The target was a PAS fold-4 domain-containing protein from Budviciaceae.

Target sequence: MESMDLDILAKKLKSLTVKMPIEVLALWEASEDAWCLKSIDGTIIYVNKSYHDLITPISLKKESSLRPFREIIKDHDNMVRLKGLKVEAVGVLALHDGKELRAFFCERMPFYNRNAKVSGIISHIGTLNAITPNFFI

Starting minibinder sequence: MIYDLFIVNGDSSLRIRIDEDRPDKVEAWLNGKLRYAGREAVEILLAIYNNPRSPEELRRGARRLLEIIRRAR

A model of the two together, with the target as the first chain:
Amino acid sequence: MESMDLDILAKKLKSLTVKMPIEVLALWEASEDAWCLKSIDGTIIYVNKSYHDLITPISLKKESSLRPFREIIKDHDNMVRLKGLKVEAVGVLALHDGKELRAFFCERMPFYNRNAKVSGIISHIGTLNAITPNFFI
Amino acid sequence: MIYDLFIVNGDSSLRIRIDEDRPDKVEAWLNGKLRYAGREAVEILLAIYNNPRSPEELRRGARRLLEIIRRAR
């Protein structure tokens, strides 16, 4: 795990459209778990290294077979941004026509501004495991 | 708080959702549509939990949801 460079973190904080304490970003950069901050409209503002390496490649896939997964994630984000609800989820996603399975533990929670208004969505993925394909057989 | 368990394989999906404030209203969604609620949704959770092919992550998730339902009684 790389040490956090405070100058790099400060530059990331300055560029964010949503204010985030530097201490939180430092914890996320040190974490092996995947962390993401989205704006209220769903635009990704910040991801840590783990999220970038493990989750972003999956999110860039535009295969039609991923549409139900994208719809579930969008619904989770909507519960957070519209209702202020925390969501915990466990899931399995089949990739490459079932030849690769990934299991997830994830949670999503509201990020509040100083006026106690939901201003963003925090996503945390604590596990992302390859699992054997025989679950579907 | 919302607890969710989902399985996606191609165009097929299963999703079980519990609102912690209304745990008697557990819902099961198939292919993006609400199909079952209450007892039928609980039976799906039990099937996942008891299936020897279930990945450990799913089995643990199903147990967690079942515990939430039982504590609400």

Every structure and binding outcome here came from computation, with nothing measured by experiment.

The first variant made the swap Glu57Arg in the binder's second helix, and predicted affinity hardly moved. Glutamate had touched target Ala103 and hydrogen-bonded to Asn129. Arginine gave up that bond but reached target Phe104 and Phe105, perhaps an even trade. The starting design remained the template, the running best on which each variant was built.

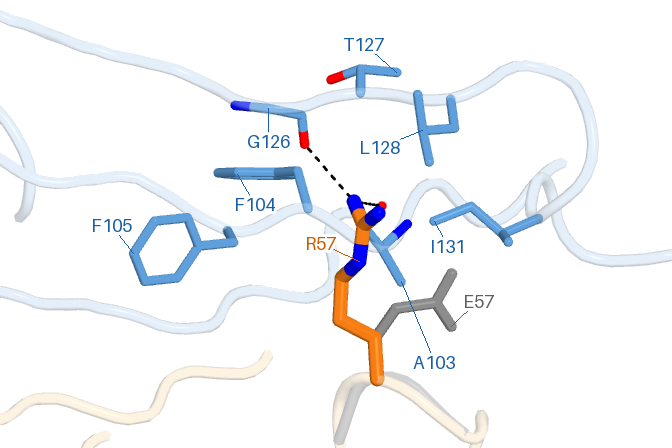
Glu57Arg near target Ala103, Phe104 and Phe105, with the old side chain in gray, the new one in orange and target residues in blue. In every panel, a dashed line is a polar contact in that particular model; only those that persist from model to model count as bonds in the text.

Asp11Ser, in a binder loop, was also predicted to be neutral. Aspartate had only grazed target Ser64, Ser65 and Pro68, and serine just brushed Pro68, so there was probably little to lose.

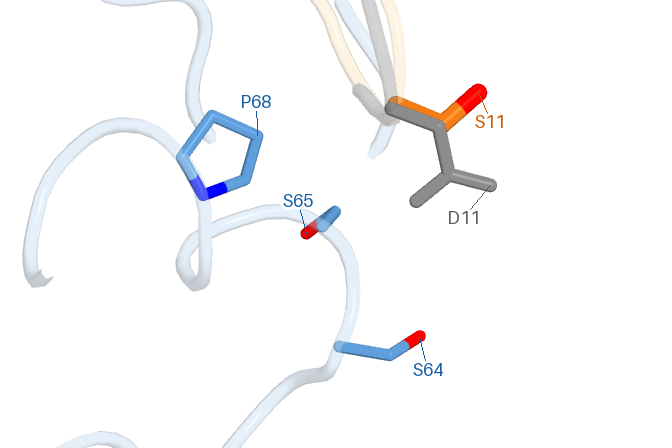
Asp11Ser beside target Ser64, Ser65 and Pro68.

Phe6Trp, in the binder's first strand, brought a predicted gain. Both residues touched target Phe69, Ile72 and Gly91 and made backbone hydrogen bonds to Val90 and Val92. Tryptophan traded packing against target His76, Ala89 and Val90 for Val92, Leu93 and Phe104, suggesting that its larger ring filled this hydrophobic patch better. This variant became the template.

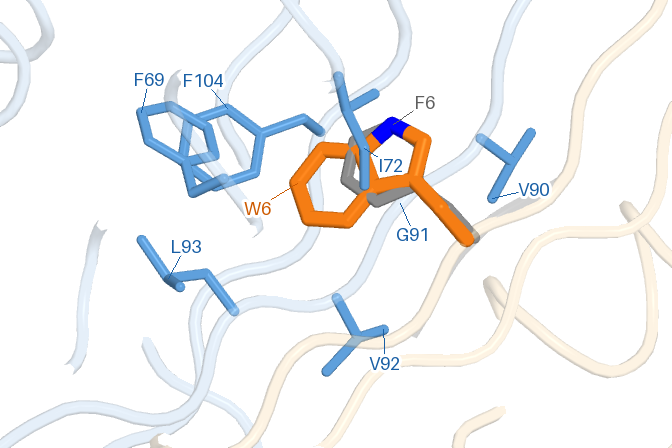
Phe6Trp among target Phe69, Ile72, Val92, Leu93 and Phe104.

With Arg53Asn, in a binder loop, modelled affinity stayed level. Arginine's hydrogen bond to the backbone of target Ile137 gave way to faint contact with Asn134 and Phe135. That bond to the very end of the target chain seemed dispensable.

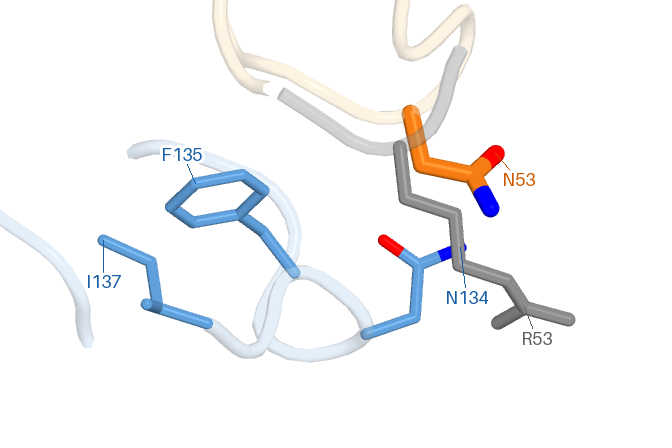
Arg53Asn near target Asn134, Phe135 and Ile137.

Leu58Asp, in the second helix, produced a large predicted loss. Leucine had rested against target Val92 and Phe135, whereas aspartate scarcely reached Val92. Binder Val8, Asn9 and Pro55 also lost contacts. A short, charged side chain was probably a poor fit for a greasy site, where it would shed water without finding a polar partner.

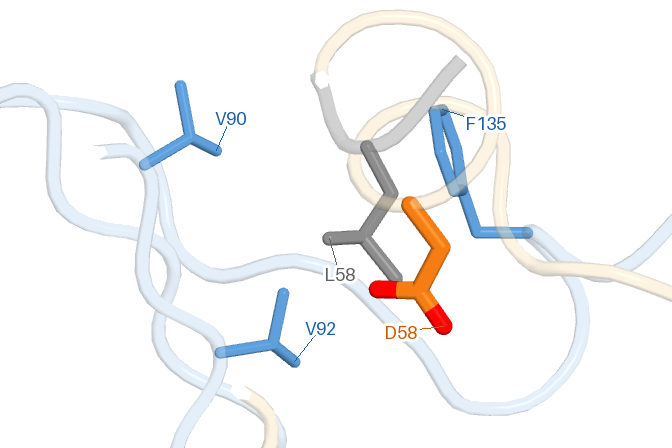
Leu58Asp with target Val90, Val92 and Phe135.

The first-strand swap Tyr3His made no appreciable difference to predicted binding. Histidine lay against target Glu88, as tyrosine had, and added a hydrogen bond to it. Competition from water may have limited that bond's value, or contacts lost by binder Asn9 and Pro55 may have offset it.

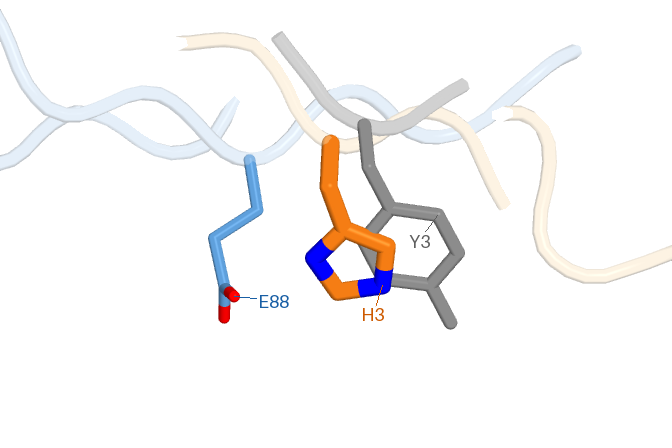
Tyr3His next to target Glu88.

One variant combined Ser12Arg and Ile18Leu in the second strand with Arg60Glu in the second helix, and was expected to bind about as well as the template. Binder positions 12 and 18 had no lasting contact with the target before or after, and position 60 lost only a glancing touch on target Phe105.

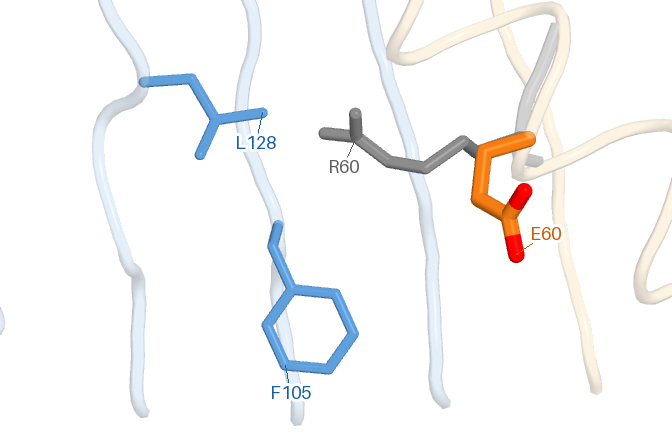
Arg60Glu with target Phe105 and Leu128.

Together, the loop swap Asp11Ser and the helix swaps Glu57Tyr and Leu58Arg were expected to reduce affinity sharply. Ser11 stayed at the fringe, Tyr57 kept target Ala103 and Leu128 but lost Phe105, and Arg58 kept target Val92 but lost Phe135. Given the aspartate result, a charge at binder position 58 was the likeliest cause, although the tyrosine could have contributed.

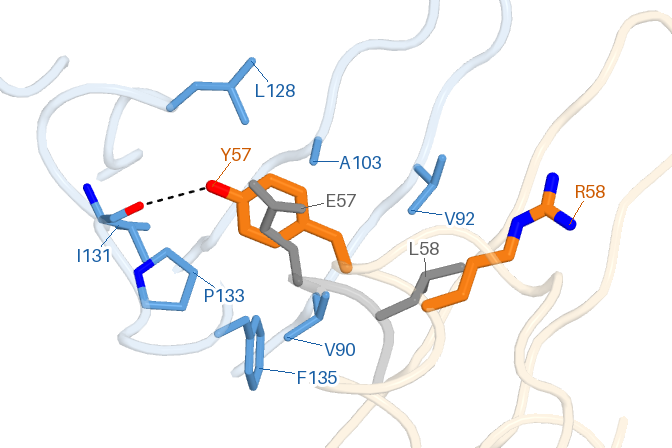
Glu57Tyr and Leu58Arg near target Val92, Ala103, Leu128 and Phe135.

Glu57Gly on its own gave a predicted loss. In the template, this glutamate leaned on target Ala103, Phe105 and Leu128, while glycine only skimmed Val90 and Leu128. Since arginine had been tolerated, a long side chain probably mattered more than its charge. Glycine may also have loosened the helix.

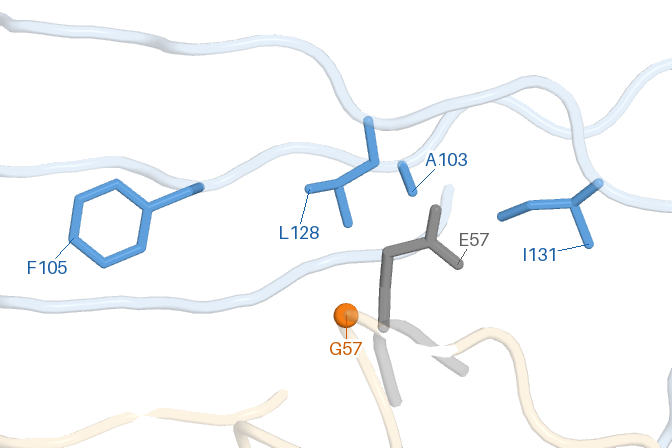
Glu57Gly beside target Ala103, Phe105 and Leu128.

Asp4Glu and Ile7Tyr in the first strand, made alongside Ile69Val in the second helix, were expected to enhance affinity. Glu4 preserved the hydrogen bond to target His76 but no longer touched Ala89. Where Ile7 had hardly reached target Val92, tyrosine settled against both Val92 and Ala94. Binder position 69 stayed out of the interface.

Elsewhere, binder Leu5 met target Val90, and binder Pro55 moved from target Ile131 and Phe135 to Leu101. The tyrosine's broader contact was a plausible source of the gain, but no variant separated the swaps. All three entered the template, joining Trp6.

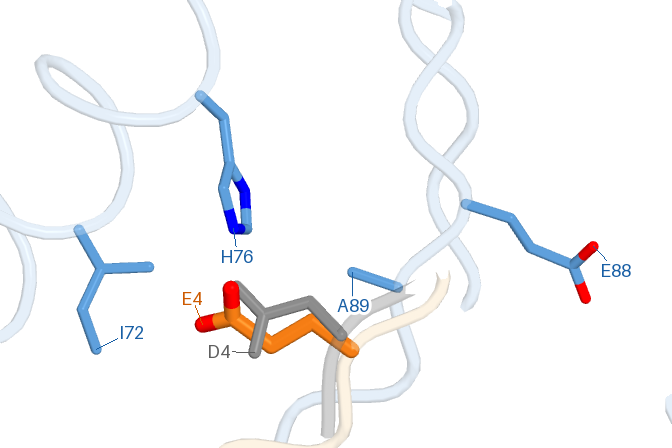
Asp4Glu with target Ile72, His76, Glu88 and Ala89.

Ile2Tyr, Glu4Tyr and Arg17Tyr, spread over the first two strands, led to a large predicted loss. Tyr2 added contact with target Lys83, and Tyr4 with target Val87 and Ala89. However, Glu4's hydrogen bond to target His76 vanished, as did Arg17's salt bridge to target Asp75. Extra aromatic bulk apparently could not replace those polar pairings, though each swap's share was unknown.

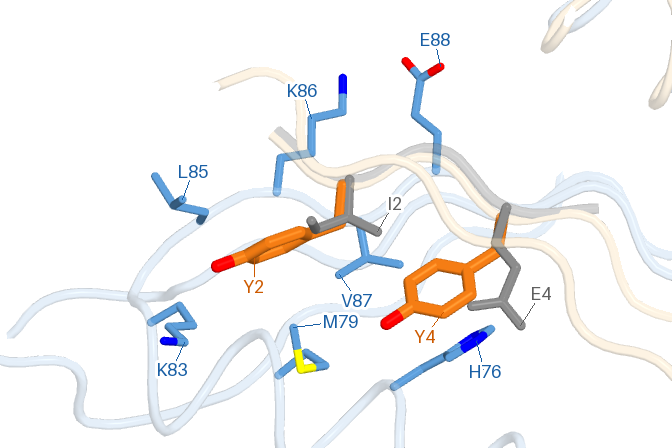
Ile2Tyr and Glu4Tyr near target His76, Met79, Lys83 and Val87.

Combining Met1Tyr at the binder's tip with Arg64Leu and Glu67Lys in the second helix was expected to reduce affinity. Tyr1 touched target Lys86 and Glu88, just as methionine had. Leu64 stayed on target Phe135 but could not form arginine's salt bridge to Glu88, and Lys67 lost glutamate's contact with target Phe136. The broken bridge was a reasonable suspect, but it was not tested alone.

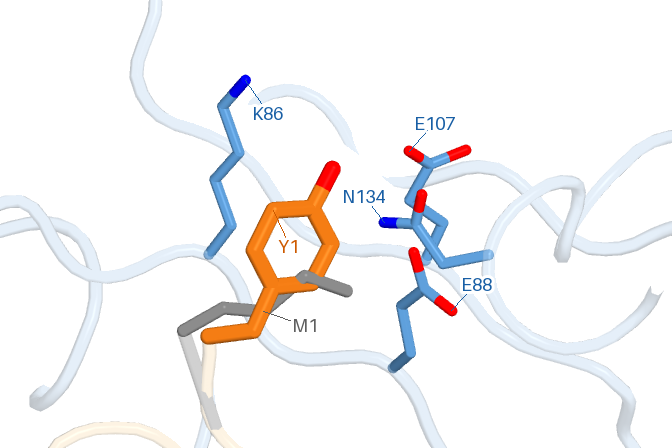
Met1Tyr beside target Lys86 and Glu88.

The loop swap Pro55Glu yielded neither a predicted gain nor a loss. Both side chains sat against target Leu101, so that contact did not appear to need proline's ring.

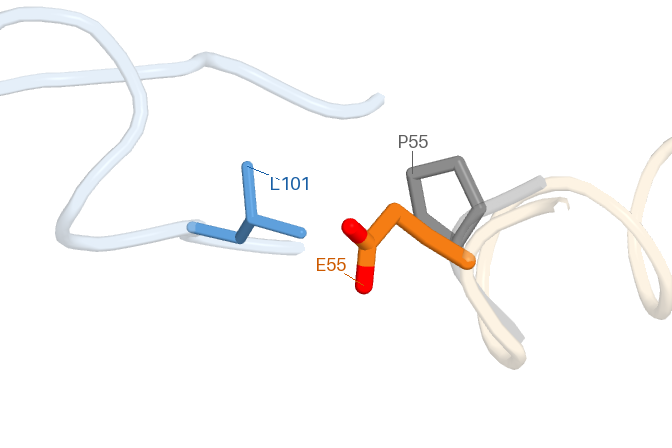
Pro55Glu next to target Leu101.

Asn9Ala, in the first strand, left expected affinity about where it was. Alanine only brushed target Ala94, which asparagine had met more fully, implying that this side chain contributed little.

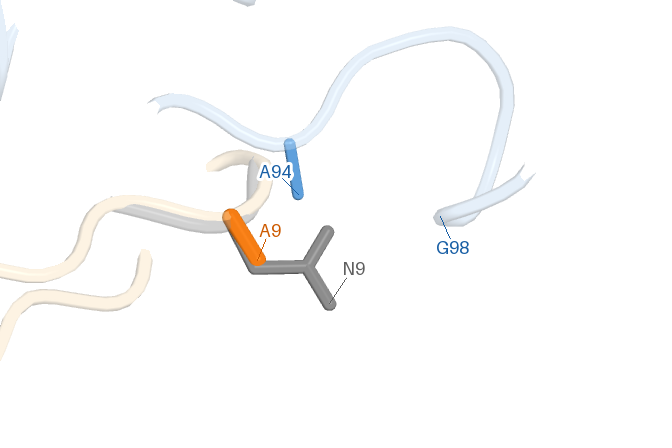
Asn9Ala with target Ala94 and Gly98.

For Arg63Tyr, in the second helix, the prediction was again essentially unchanged. Arginine had lain against target Phe136 and tyrosine lay against Phe135, plausibly exchanging one aromatic contact for a similar one.

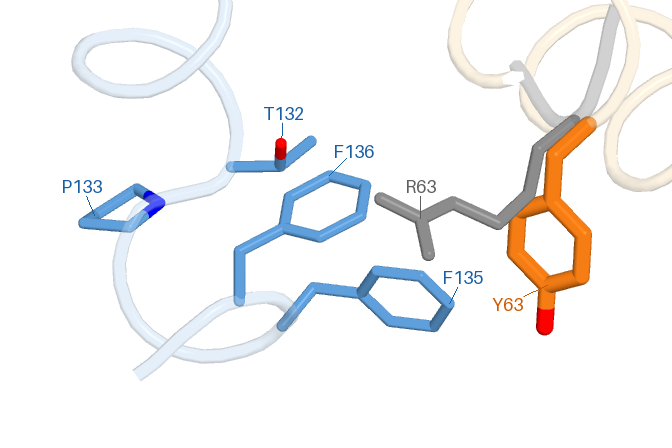
Arg63Tyr near target Phe135 and Phe136.

Leu5Tyr and Trp6Val in the first strand, together with Glu57Tyr in the second helix, caused a large predicted loss. Valine kept the backbone hydrogen bonds, but of tryptophan's packing partners it retained only target Ile72 and Phe104. Tyr5 had little of leucine's contact with target Val90, and Tyr57 lost target Leu128. Binder Glu4 also came close to the like-charged target Asp75. Underfilling the hydrophobic patch probably hurt, though the other swaps could not be ruled out.

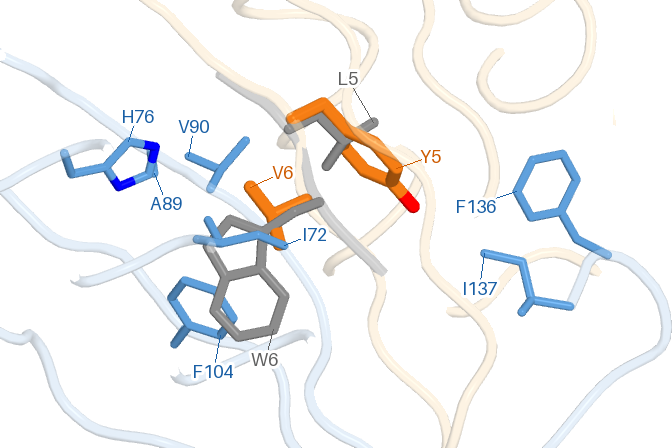
Trp6Val and Leu5Tyr among target Ile72, Val90 and Phe104.

The best design overall was the template carrying Asp4Glu, Phe6Trp, Ile7Tyr and Ile69Val. It showed a large predicted gain over the start, and its interface was modelled with confidence.

Final sequence: MIYELWYVNGDSSLRIRIDEDRPDKVEAWLNGKLRYAGREAVEILLAIYNNPRSPEELRRGARRLLEIVRRAR

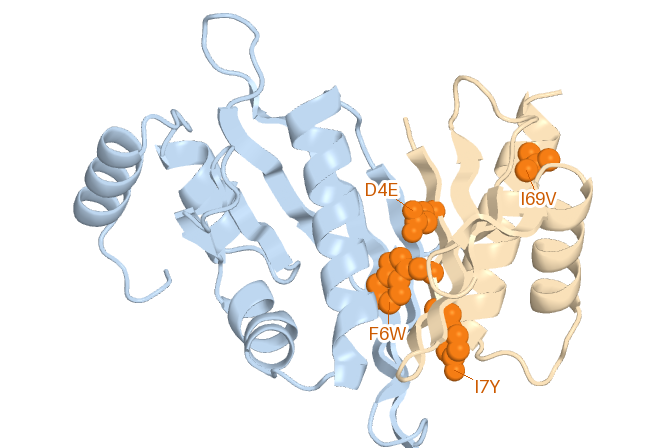
The whole final complex, with the target in pale blue, the binder in pale orange and the side chains changed from the start as orange spheres.

For this target, the predictions favored a binder strand whose positions 2, 4, 6 and 8 paired, backbone to backbone, with the target stretch from Lys86 to Ala94. Along that strand, they preferred a large aromatic at position 6, with tryptophan reaching target Phe69, Ile72, Leu93 and Phe104. Hydrophobic Ile2 and Val8 flanked it, and tyrosine at 7 may have helped. On the binder's helix, they favored leucine at 58 against target Val92 and a long side chain of either charge at 57 against target Ala103.

The favored design also kept polar partners around that core: an acid at binder position 4 for target His76, arginines at 15 and 17 for target Asp75, and arginine at 64 for target Glu88. Binder positions 3, 9, 11, 53, 55 and 63 tolerated the swaps tried. The predictions argued most directly against aspartate at 58 and glycine at 57. With less certainty, because the swaps came in groups, they also argued against arginine at 58, a small residue at 6, and trading the polar pairings for uncharged bulk.